# Fitting a minibinder to a HicB-like antitoxin

How does a small helical protein hold on to a surface made of strands, loops and the side of a helix? This site offers exposed backbone that can form hydrogen bonds, nonpolar side chains that can be covered, and acidic groups that need water or a partner. A binder has to accommodate all three on one face.

Our target is a HicB-like antitoxin of toxin-antitoxin system domain-containing protein from Hyphomicrobiales, possibly just one domain of it.

Target sequence: MKHFVGIVEKEPGSLWSIWFPDCPGCTTAAEDFETAVGQAKDALRLWVDAAADDGGAVILPRTLDQLRTDPAVLEALAQGHAAILVPLIQESGRSVRANISLDAGLLQSIDMAAKARGLTRSAFLASAAREKILAEV

We start from this 63-residue minibinder: SEPKRQVLLKAVLRVIRYFEEVKGQEATLEKVVKQLAIDFVGNPKEFEQAVEVLREVLEERGQ

Computed backbone of the complex, before any changes:
């Protein structure tokens, strides 16, 4: 799983902002930190997907050690801004059949929750798994 | 507020520089709005404010 370095900026009275040195133009902002991080995860994925759709090369994220020689990153760190790792989950767009075994009661609860949200079982599980994977960062 | 506007201004300018300096393209309203929609996914209030800042920037540039 790829991780991109995000630069976190916050001034008093302002929004939390996160920008990605390796994804030029990928910048988000929000009223609180947790929201900004969640938005950054979504924005990163959409940015990378859009760049791929434009026929661009695959984006290979630089490590923080590599980025420390980038003038913009060095300046941000010198100003006291933070660096975080933001995971990227890229989907192939191709479904693959998988077999799983779950507790019968849990599966029933999954199906009820999916139906309540207008989702199939597979869509609900994929959404939940994506959220769980991203939350571990 | 003015501090929040400055954050949005930085975001808008980063997108403009992306098109002009990285992609070698004109940063038209349509292109930058599309990119801001990606950057502010799930954040419609700040997206609308960023678009407003973009319009001000483009007006100052004579676009």
């Amino acid at each position: 799983m790829k991780h991109f370095v995000g630069i976190v900026e916050k001034e008093p009275g302002s929004l939390w902002s996160i920008w990605f040195p390796d994804c030029p133009g990928c910048t988000t902002a929000a009223e609180d930190f947790e929201t900004a991080v969640g938005q950054a995860k979504d924005a990163l994925r959409l940015w990378v997907d859009a760049a791929a759709d434009d026929g661009g090369a695959v984006i290979l994220p630089r490590t923080l050690d590599q980025l420390r020689t980038d003038p913009a990153v060095l300046e941000a760190l010198a100003q006291g801004h933070a660096a975080i790792l933001v995971p990227l989950i890229q989907e192939s767009g191709r479904s693959v059949r998988a077999n799983i075994s779950l507790d019968a009661g849990l599966l029933q609860s999954i199906d009820m929750a999916a139906k309540a949200r207008g989702l199939t079982r597979s869509a609900f599980l994929a959404s939940a798994a994506r959220e769980k994977i991203l939350a571990e960062v | 507020s003015e501090p929040k506007r400055q954050v949005l201004l930085k975001a808008v300018l980063r997108v403009i520089r992306y098109f002009e300096e990285v992609k070698g393209q004109e940063a038209t309203l349509e292109k930058v709005v599309k990119q801001l929609a990606i950057d502010f996914v799930g954040n419609p209030k700040e997206f609308e404010q960023a678009v407003e800042v973009l319009r001000e920037v483009l007006e100052e540039r004579g676009q």

Everything we will see is computed: a model predicts each structure and decides each outcome, and no assay is involved. Each variant carries one substitution and is compared with the parent sequence, meaning the best design up to that point.

## The first helix and the start of the third

We begin with K to L at position 4, in the binder's first helix. The lysine lies against target S14 and L15 and forms a salt bridge with target E31. The substitution is predicted to destabilize the complex severely. The model cannot place this variant with confidence, so we have no new contacts to read. A reasonable inference is that the positive charge helps fix this end of the helix, and leucine cannot supply it.

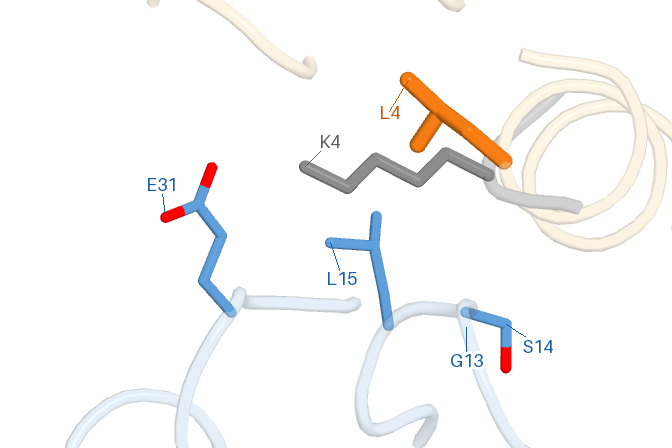
K to L at position 4 near target S14, L15 and E31, with the old side chain in gray, the new one in orange and target residues in blue. In every panel, a dashed line is a polar contact in that particular model; the discussion ignores those that don't recur across predictions.

One turn along, take L to K at position 8, where the leucine rests against target L15. Predicted binding is essentially unchanged, and we keep the parent sequence. The lysine only grazes L15, while binder I38 picks up a contact with target A43. Either that gain offsets the loss, or close packing from position 8 contributes little.

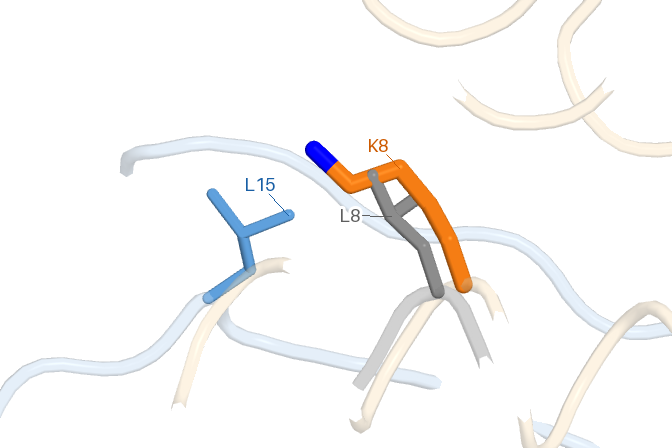
L to K at position 8, beside target L15.

Next comes R to L at position 14. This arginine pairs with target E9 and lies against target W19. The change is predicted to impair binding. Leucine makes neither contact and just brushes target G25. Arginine probably suits the spot because it is long and ends in a flat, charged group, which can serve both an acid and an aromatic ring.

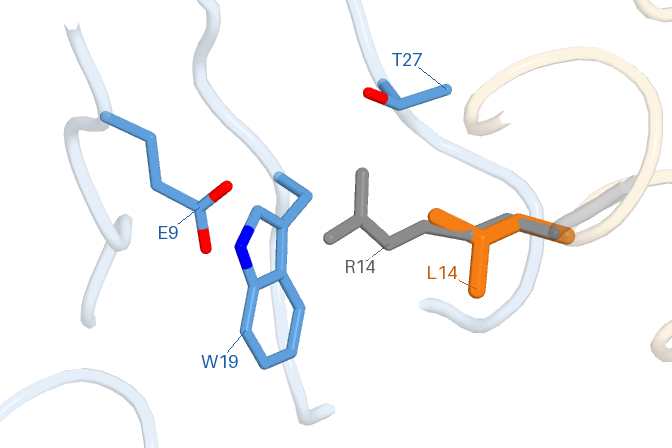
R to L at position 14, with target E9, W19 and T27.

Now consider P to R at position 44, at the start of the third helix, where the proline has no persistent contact with the target. This substitution is predicted to stabilize the complex, and R44 enters the parent sequence. The arginine makes no lasting contact either, so the interface does not explain the gain. It could reflect the local backbone, or extra positive charge near an acidic target.

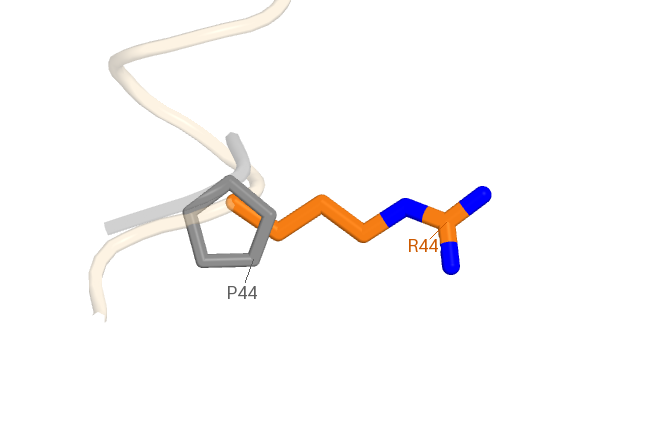
P to R at position 44, with no target residue close enough to draw.

Back in the first helix, we have Y to G at position 18. The tyrosine covers target P24, G25 and W47. Binding is predicted to diminish sharply. Glycine retains only a faint touch on P24, and the binder also loses the salt bridge from K23 to target D54, the contact of I38 with target W47, and that of V41 with target A43. The ring seems to support its neighbors, although glycine may also weaken the helix itself.

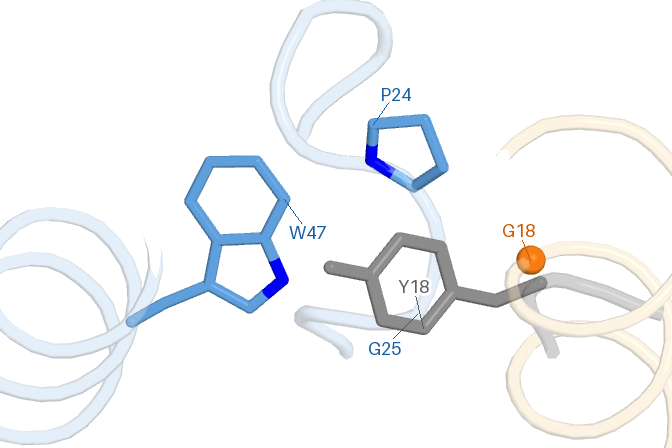
Y to G at position 18, facing target P24, G25 and W47.

What about Y to Q at position 18, replacing that same ring over target P24, G25 and W47? This too is predicted to impair binding greatly. Glutamine reaches P24 and G25 and even forms a hydrogen bond to the P24 backbone, but it misses W47. Since glutamine is comfortable in helices, the likelier problem is the missing aromatic surface, for which a hydrogen bond is a poor exchange.

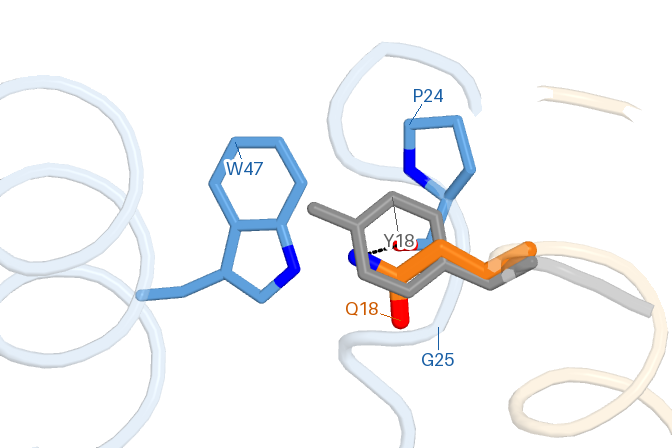
Y to Q at position 18, with target P24, G25 and W47.

The next variant has V to T at position 7, where the valine touches target L15. The model predicts improved binding, so T7 joins R44 in the parent sequence. Threonine keeps the L15 contact and adds no evident new one. It has nearly the shape of valine, and its hydroxyl may suit a partly exposed position, but the contacts do not establish the reason.

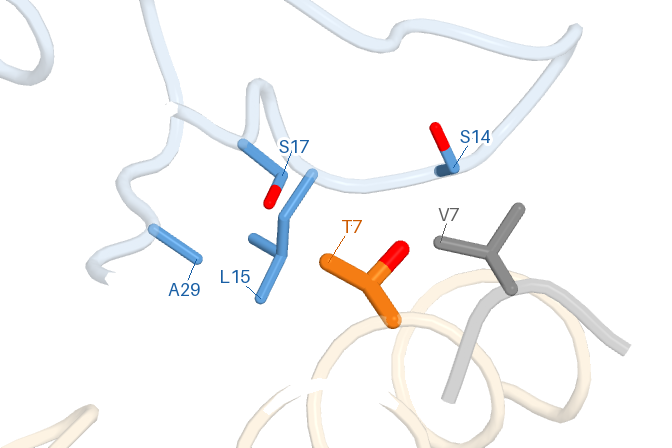
V to T at position 7, among target S14, L15, S17 and A29.

## The central strand and the flanking acids

In the binder's second helix, we make D to S at position 39. The aspartate sits against target C26 and T27 and hydrogen-bonds to the T27 backbone, while its own backbone bonds to target T28. The substitution is predicted to destabilize the complex. Serine bonds to the backbone of G25 and T27, but the packing and the T28 bond disappear. Binder F40 also loses target T28, and binder E46 loses target L15. Serine is probably too small to keep this segment seated against the strand.

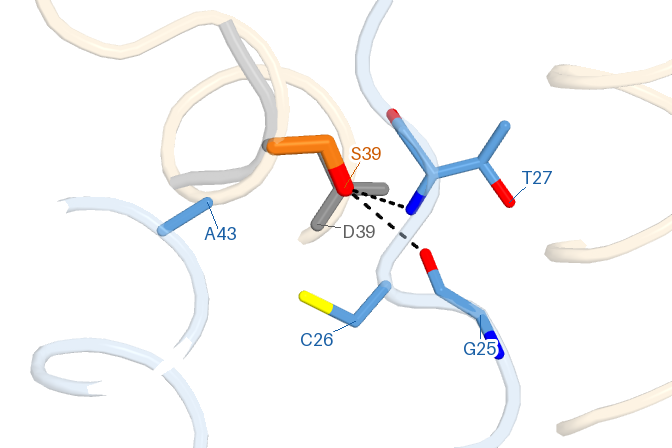
D to S at position 39, near target G25, C26 and T27.

We return to the first helix for K to R at position 4, where lysine contacts target S14 and L15 and pairs with target E31. No appreciable change in binding is predicted, and lysine stays. Arginine preserves the salt bridge and the L15 contact, though not the one with S14. Together with the leucine variant, this suggests that a long, positively charged side chain is what counts.

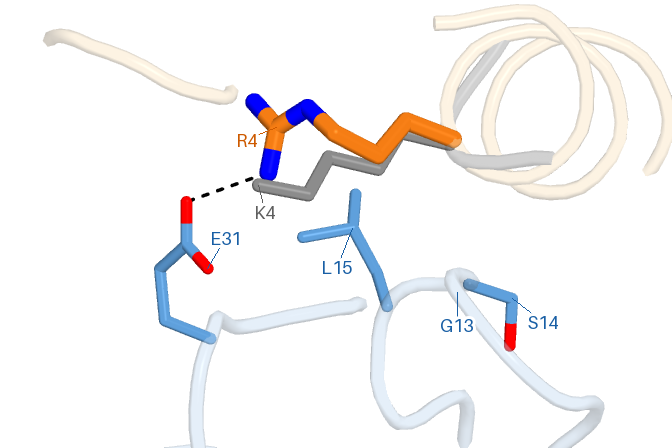
K to R at position 4, with target S14, L15 and E31.

At the other end of that helix is K to Y at position 23, replacing a lysine that forms a salt bridge with target D54. The complex is predicted to be much less stable. Tyrosine makes only glancing contact with D54, and the contacts of binder V22 with target P24 and binder E46 with target L15 drop out. Presumably a bulky, neutral ring cannot stand in for a flexible cation here.

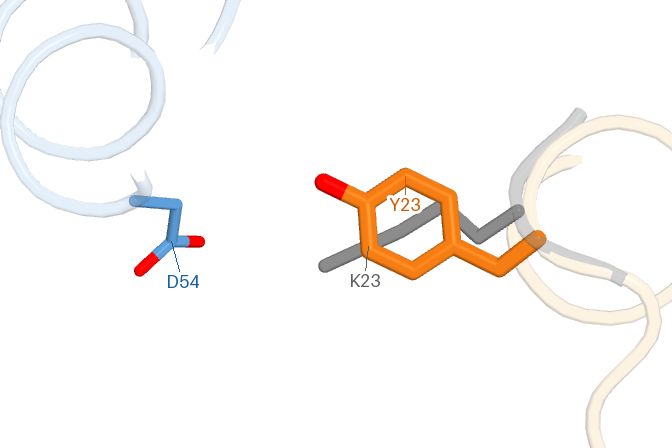
K to Y at position 23, opposite target D54.

Now take F to M at position 40, in the second helix. In the parent sequence, the phenylalanine lies over target T28 and A29. The substitution is predicted to diminish binding. Methionine scarcely reaches A29, the backbone bond from binder D39 to target T28 is lost, and so is a salt bridge that binder K45 makes with target E31. Being nonpolar is apparently not enough; a broad, rigid ring may cover this strand better than a flexible chain.

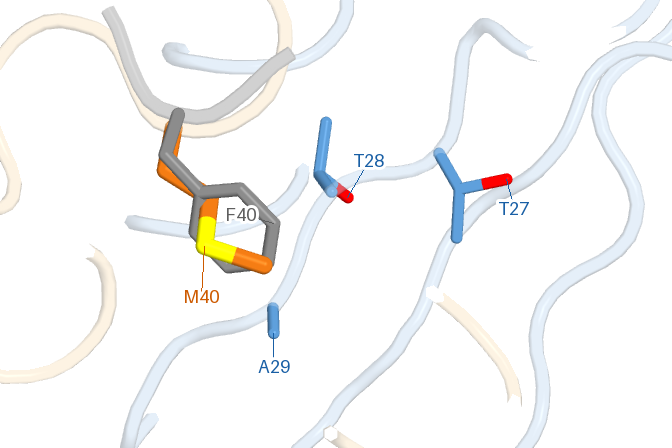
F to M at position 40, over target T27, T28 and A29.

Earlier in the same helix comes V to W at position 33. The valine makes no regular contact with the target. A large loss of binding is predicted. Tryptophan does not engage the target either, yet binder V41 loses target A43 and binder K45 loses its pairing with target E31. The effect looks indirect: so large a ring may disturb the packing of the binder's own helices.

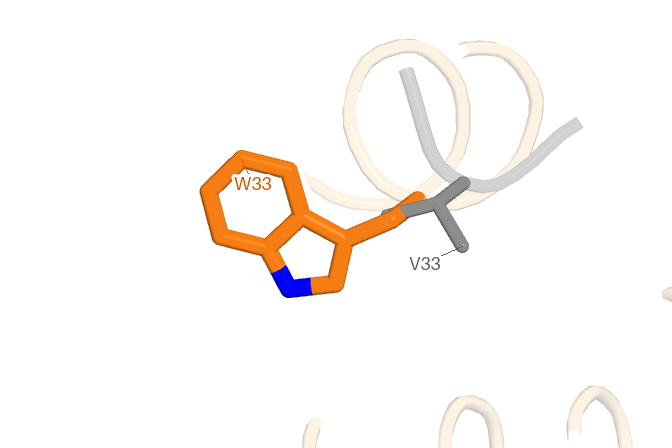
V to W at position 33, with no target residue near enough to show.

Then we have F to N at position 40, again replacing the ring that covers target T28 and A29. This is predicted to destabilize the complex strongly. The asparagine forms backbone hydrogen bonds with target T28 and Q39 and leans against Q39, but leaves A29. Binder I38, V41 and N43 lose their packing with target W47, A43 and Q39, respectively. A small polar side chain seems to rearrange the region, and the new bonds do not compensate.

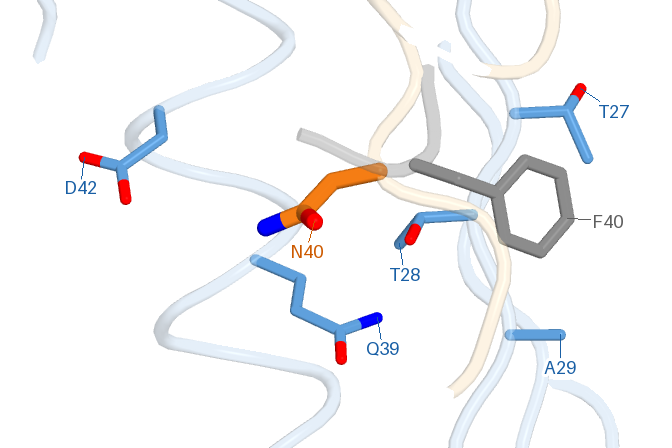
F to N at position 40, with target T28, A29, Q39 and D42.

## The third helix and the middle of the interface

Consider K to L at position 45, in the third helix, where lysine pairs with target E31. The variant is predicted to impair binding. Leucine finds no stable contact with the target, and neighboring binder E46 loses target L15. In this parent sequence, the lysine probably helps hold the third helix near E31, perhaps also offsetting the negative charge of E46.

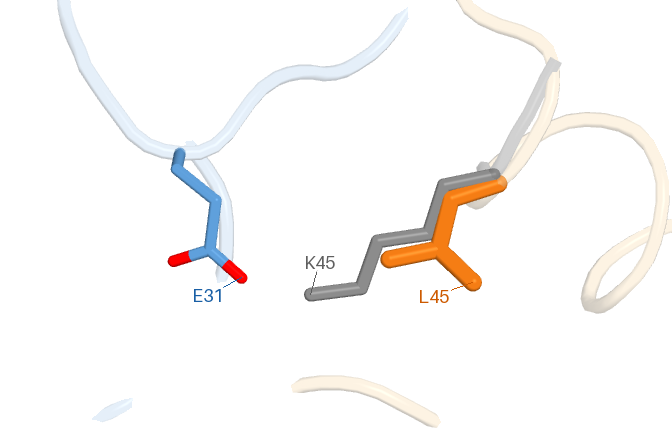
K to L at position 45, near target E31.

In the first helix, we make Y to M at position 18, replacing the tyrosine over target P24, G25 and W47. Binding is predicted to diminish, though less than with glycine or glutamine. Methionine keeps P24 and G25 but not W47, while binder F40 loses target T28 and binder E46 loses target L15. Nonpolar bulk seems to recover part of the ring's contribution, but of the residues tried, only tyrosine reaches W47.

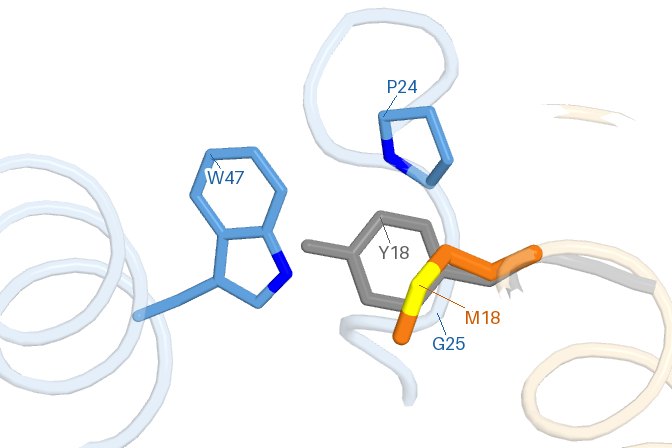
Y to M at position 18, facing target P24, G25 and W47.

The next substitution is F to Y at position 40, on the ring that rests over target T28 and A29. Predicted stability stays about level, and we retain phenylalanine. Tyrosine keeps both contacts, although binder V15 loses target G25 and binder D39 loses its bond to the target T27 backbone. Set beside methionine and asparagine, this points to the aromatic ring as the useful feature, with no net benefit from the hydroxyl.

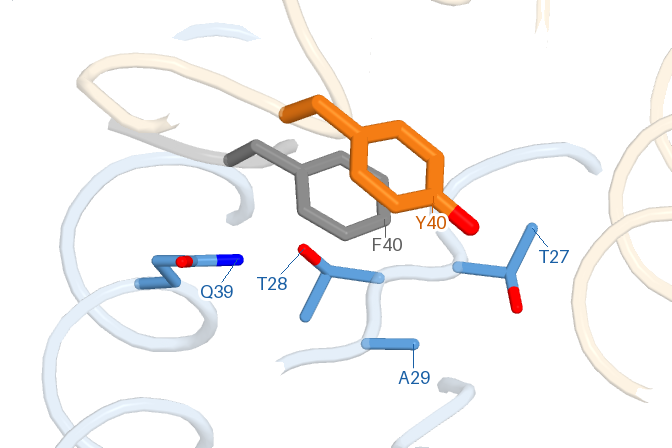
F to Y at position 40, with target T27, T28, A29 and Q39.

Now look at E to L at position 46, in the third helix. The glutamate touches target L15 and sits close to target E31, which has the same charge. The substitution is predicted to boost binding, and L46 is carried forward with T7 and R44. Leucine keeps L15 and adds target A30, although binder K45 loses its salt bridge to E31. Relief of repulsion and better nonpolar packing probably both contribute; this variant cannot separate them.

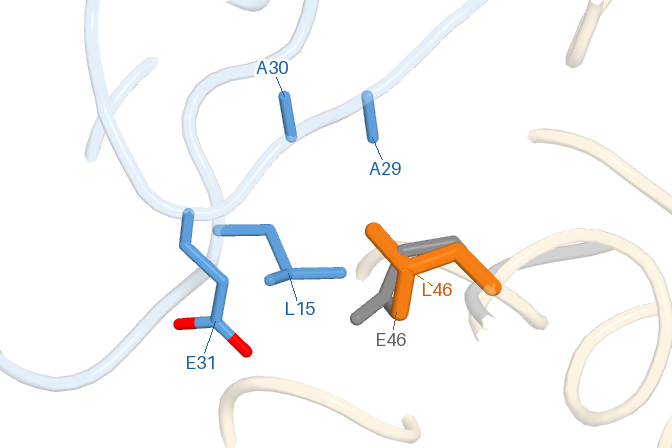
E to L at position 46, among target L15, A29, A30 and E31.

In the second helix, take D to N at position 39. The aspartate lies against target C26 and T27, bonds to the T27 backbone, and uses its own backbone to bond to target T28. The complex is predicted to be about as stable as before, so aspartate remains. Asparagine preserves these contacts and adds a bond to the target G25 backbone, while binder V15 loses G25. Given the serine result, size and hydrogen bonding appear to matter more than charge.

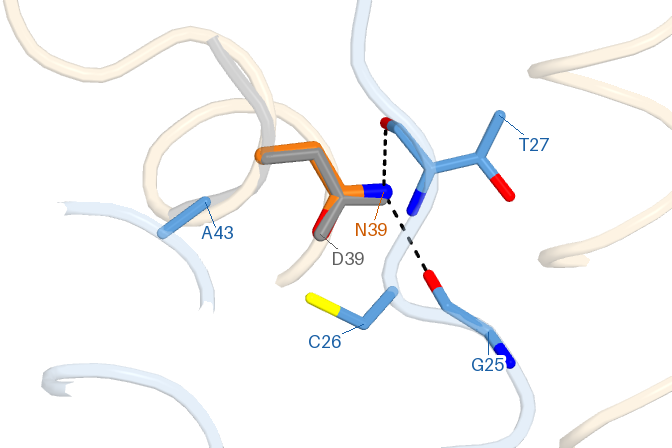
D to N at position 39, with target G25, C26 and T27.

## What this surface asks of a binder

The best design combines V to T at position 7, P to R at position 44 and E to L at position 46. It is predicted to improve binding greatly over the starting design, and its interface is modelled with confidence.

Final sequence: SEPKRQTLLKAVLRVIRYFEEVKGQEATLEKVVKQLAIDFVGNRKLFEQAVEVLREVLEERGQ

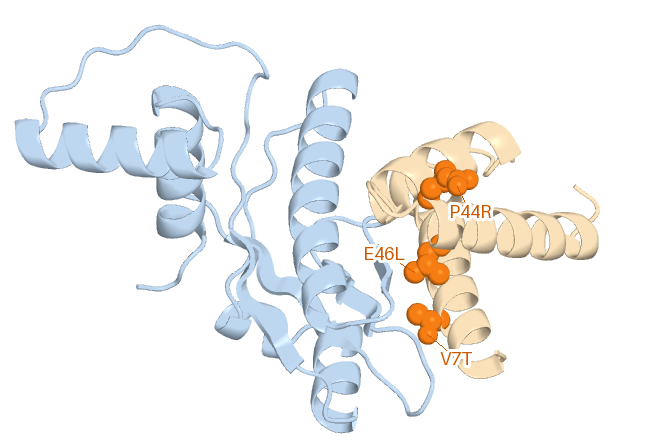
The final complex, with the target in pale blue, the binder in pale orange and the side chains that differ from the start as orange spheres.

The predictions favor aromatic rings at binder position 18, spanning target P24, G25 and W47, and at position 40, over target T28 and A29. Next door, position 39 does best with aspartate or asparagine against the target backbone. Binder I38 and V41 cover the target helix around A43 and L46, though neither was varied.

Around that center, the predictions favor positive charges facing target acids: lysine or arginine at position 4 for E31, arginine at 14 for E9, and lysine at 23 for D54. Lysine also beats leucine at 45, but that comparison predates L46, and its salt bridge is absent from the final model. Near target L15, leucine is preferred at 46 and threonine at 7, while position 8 tolerates lysine. Arginine at 44 is favored for reasons the contacts leave open.

The predictions argue against placing an acid beside target E31, trading the paired cations for neutral side chains, replacing either ring with a nonaromatic residue, shrinking position 39 to serine, or putting a bulky ring at position 33.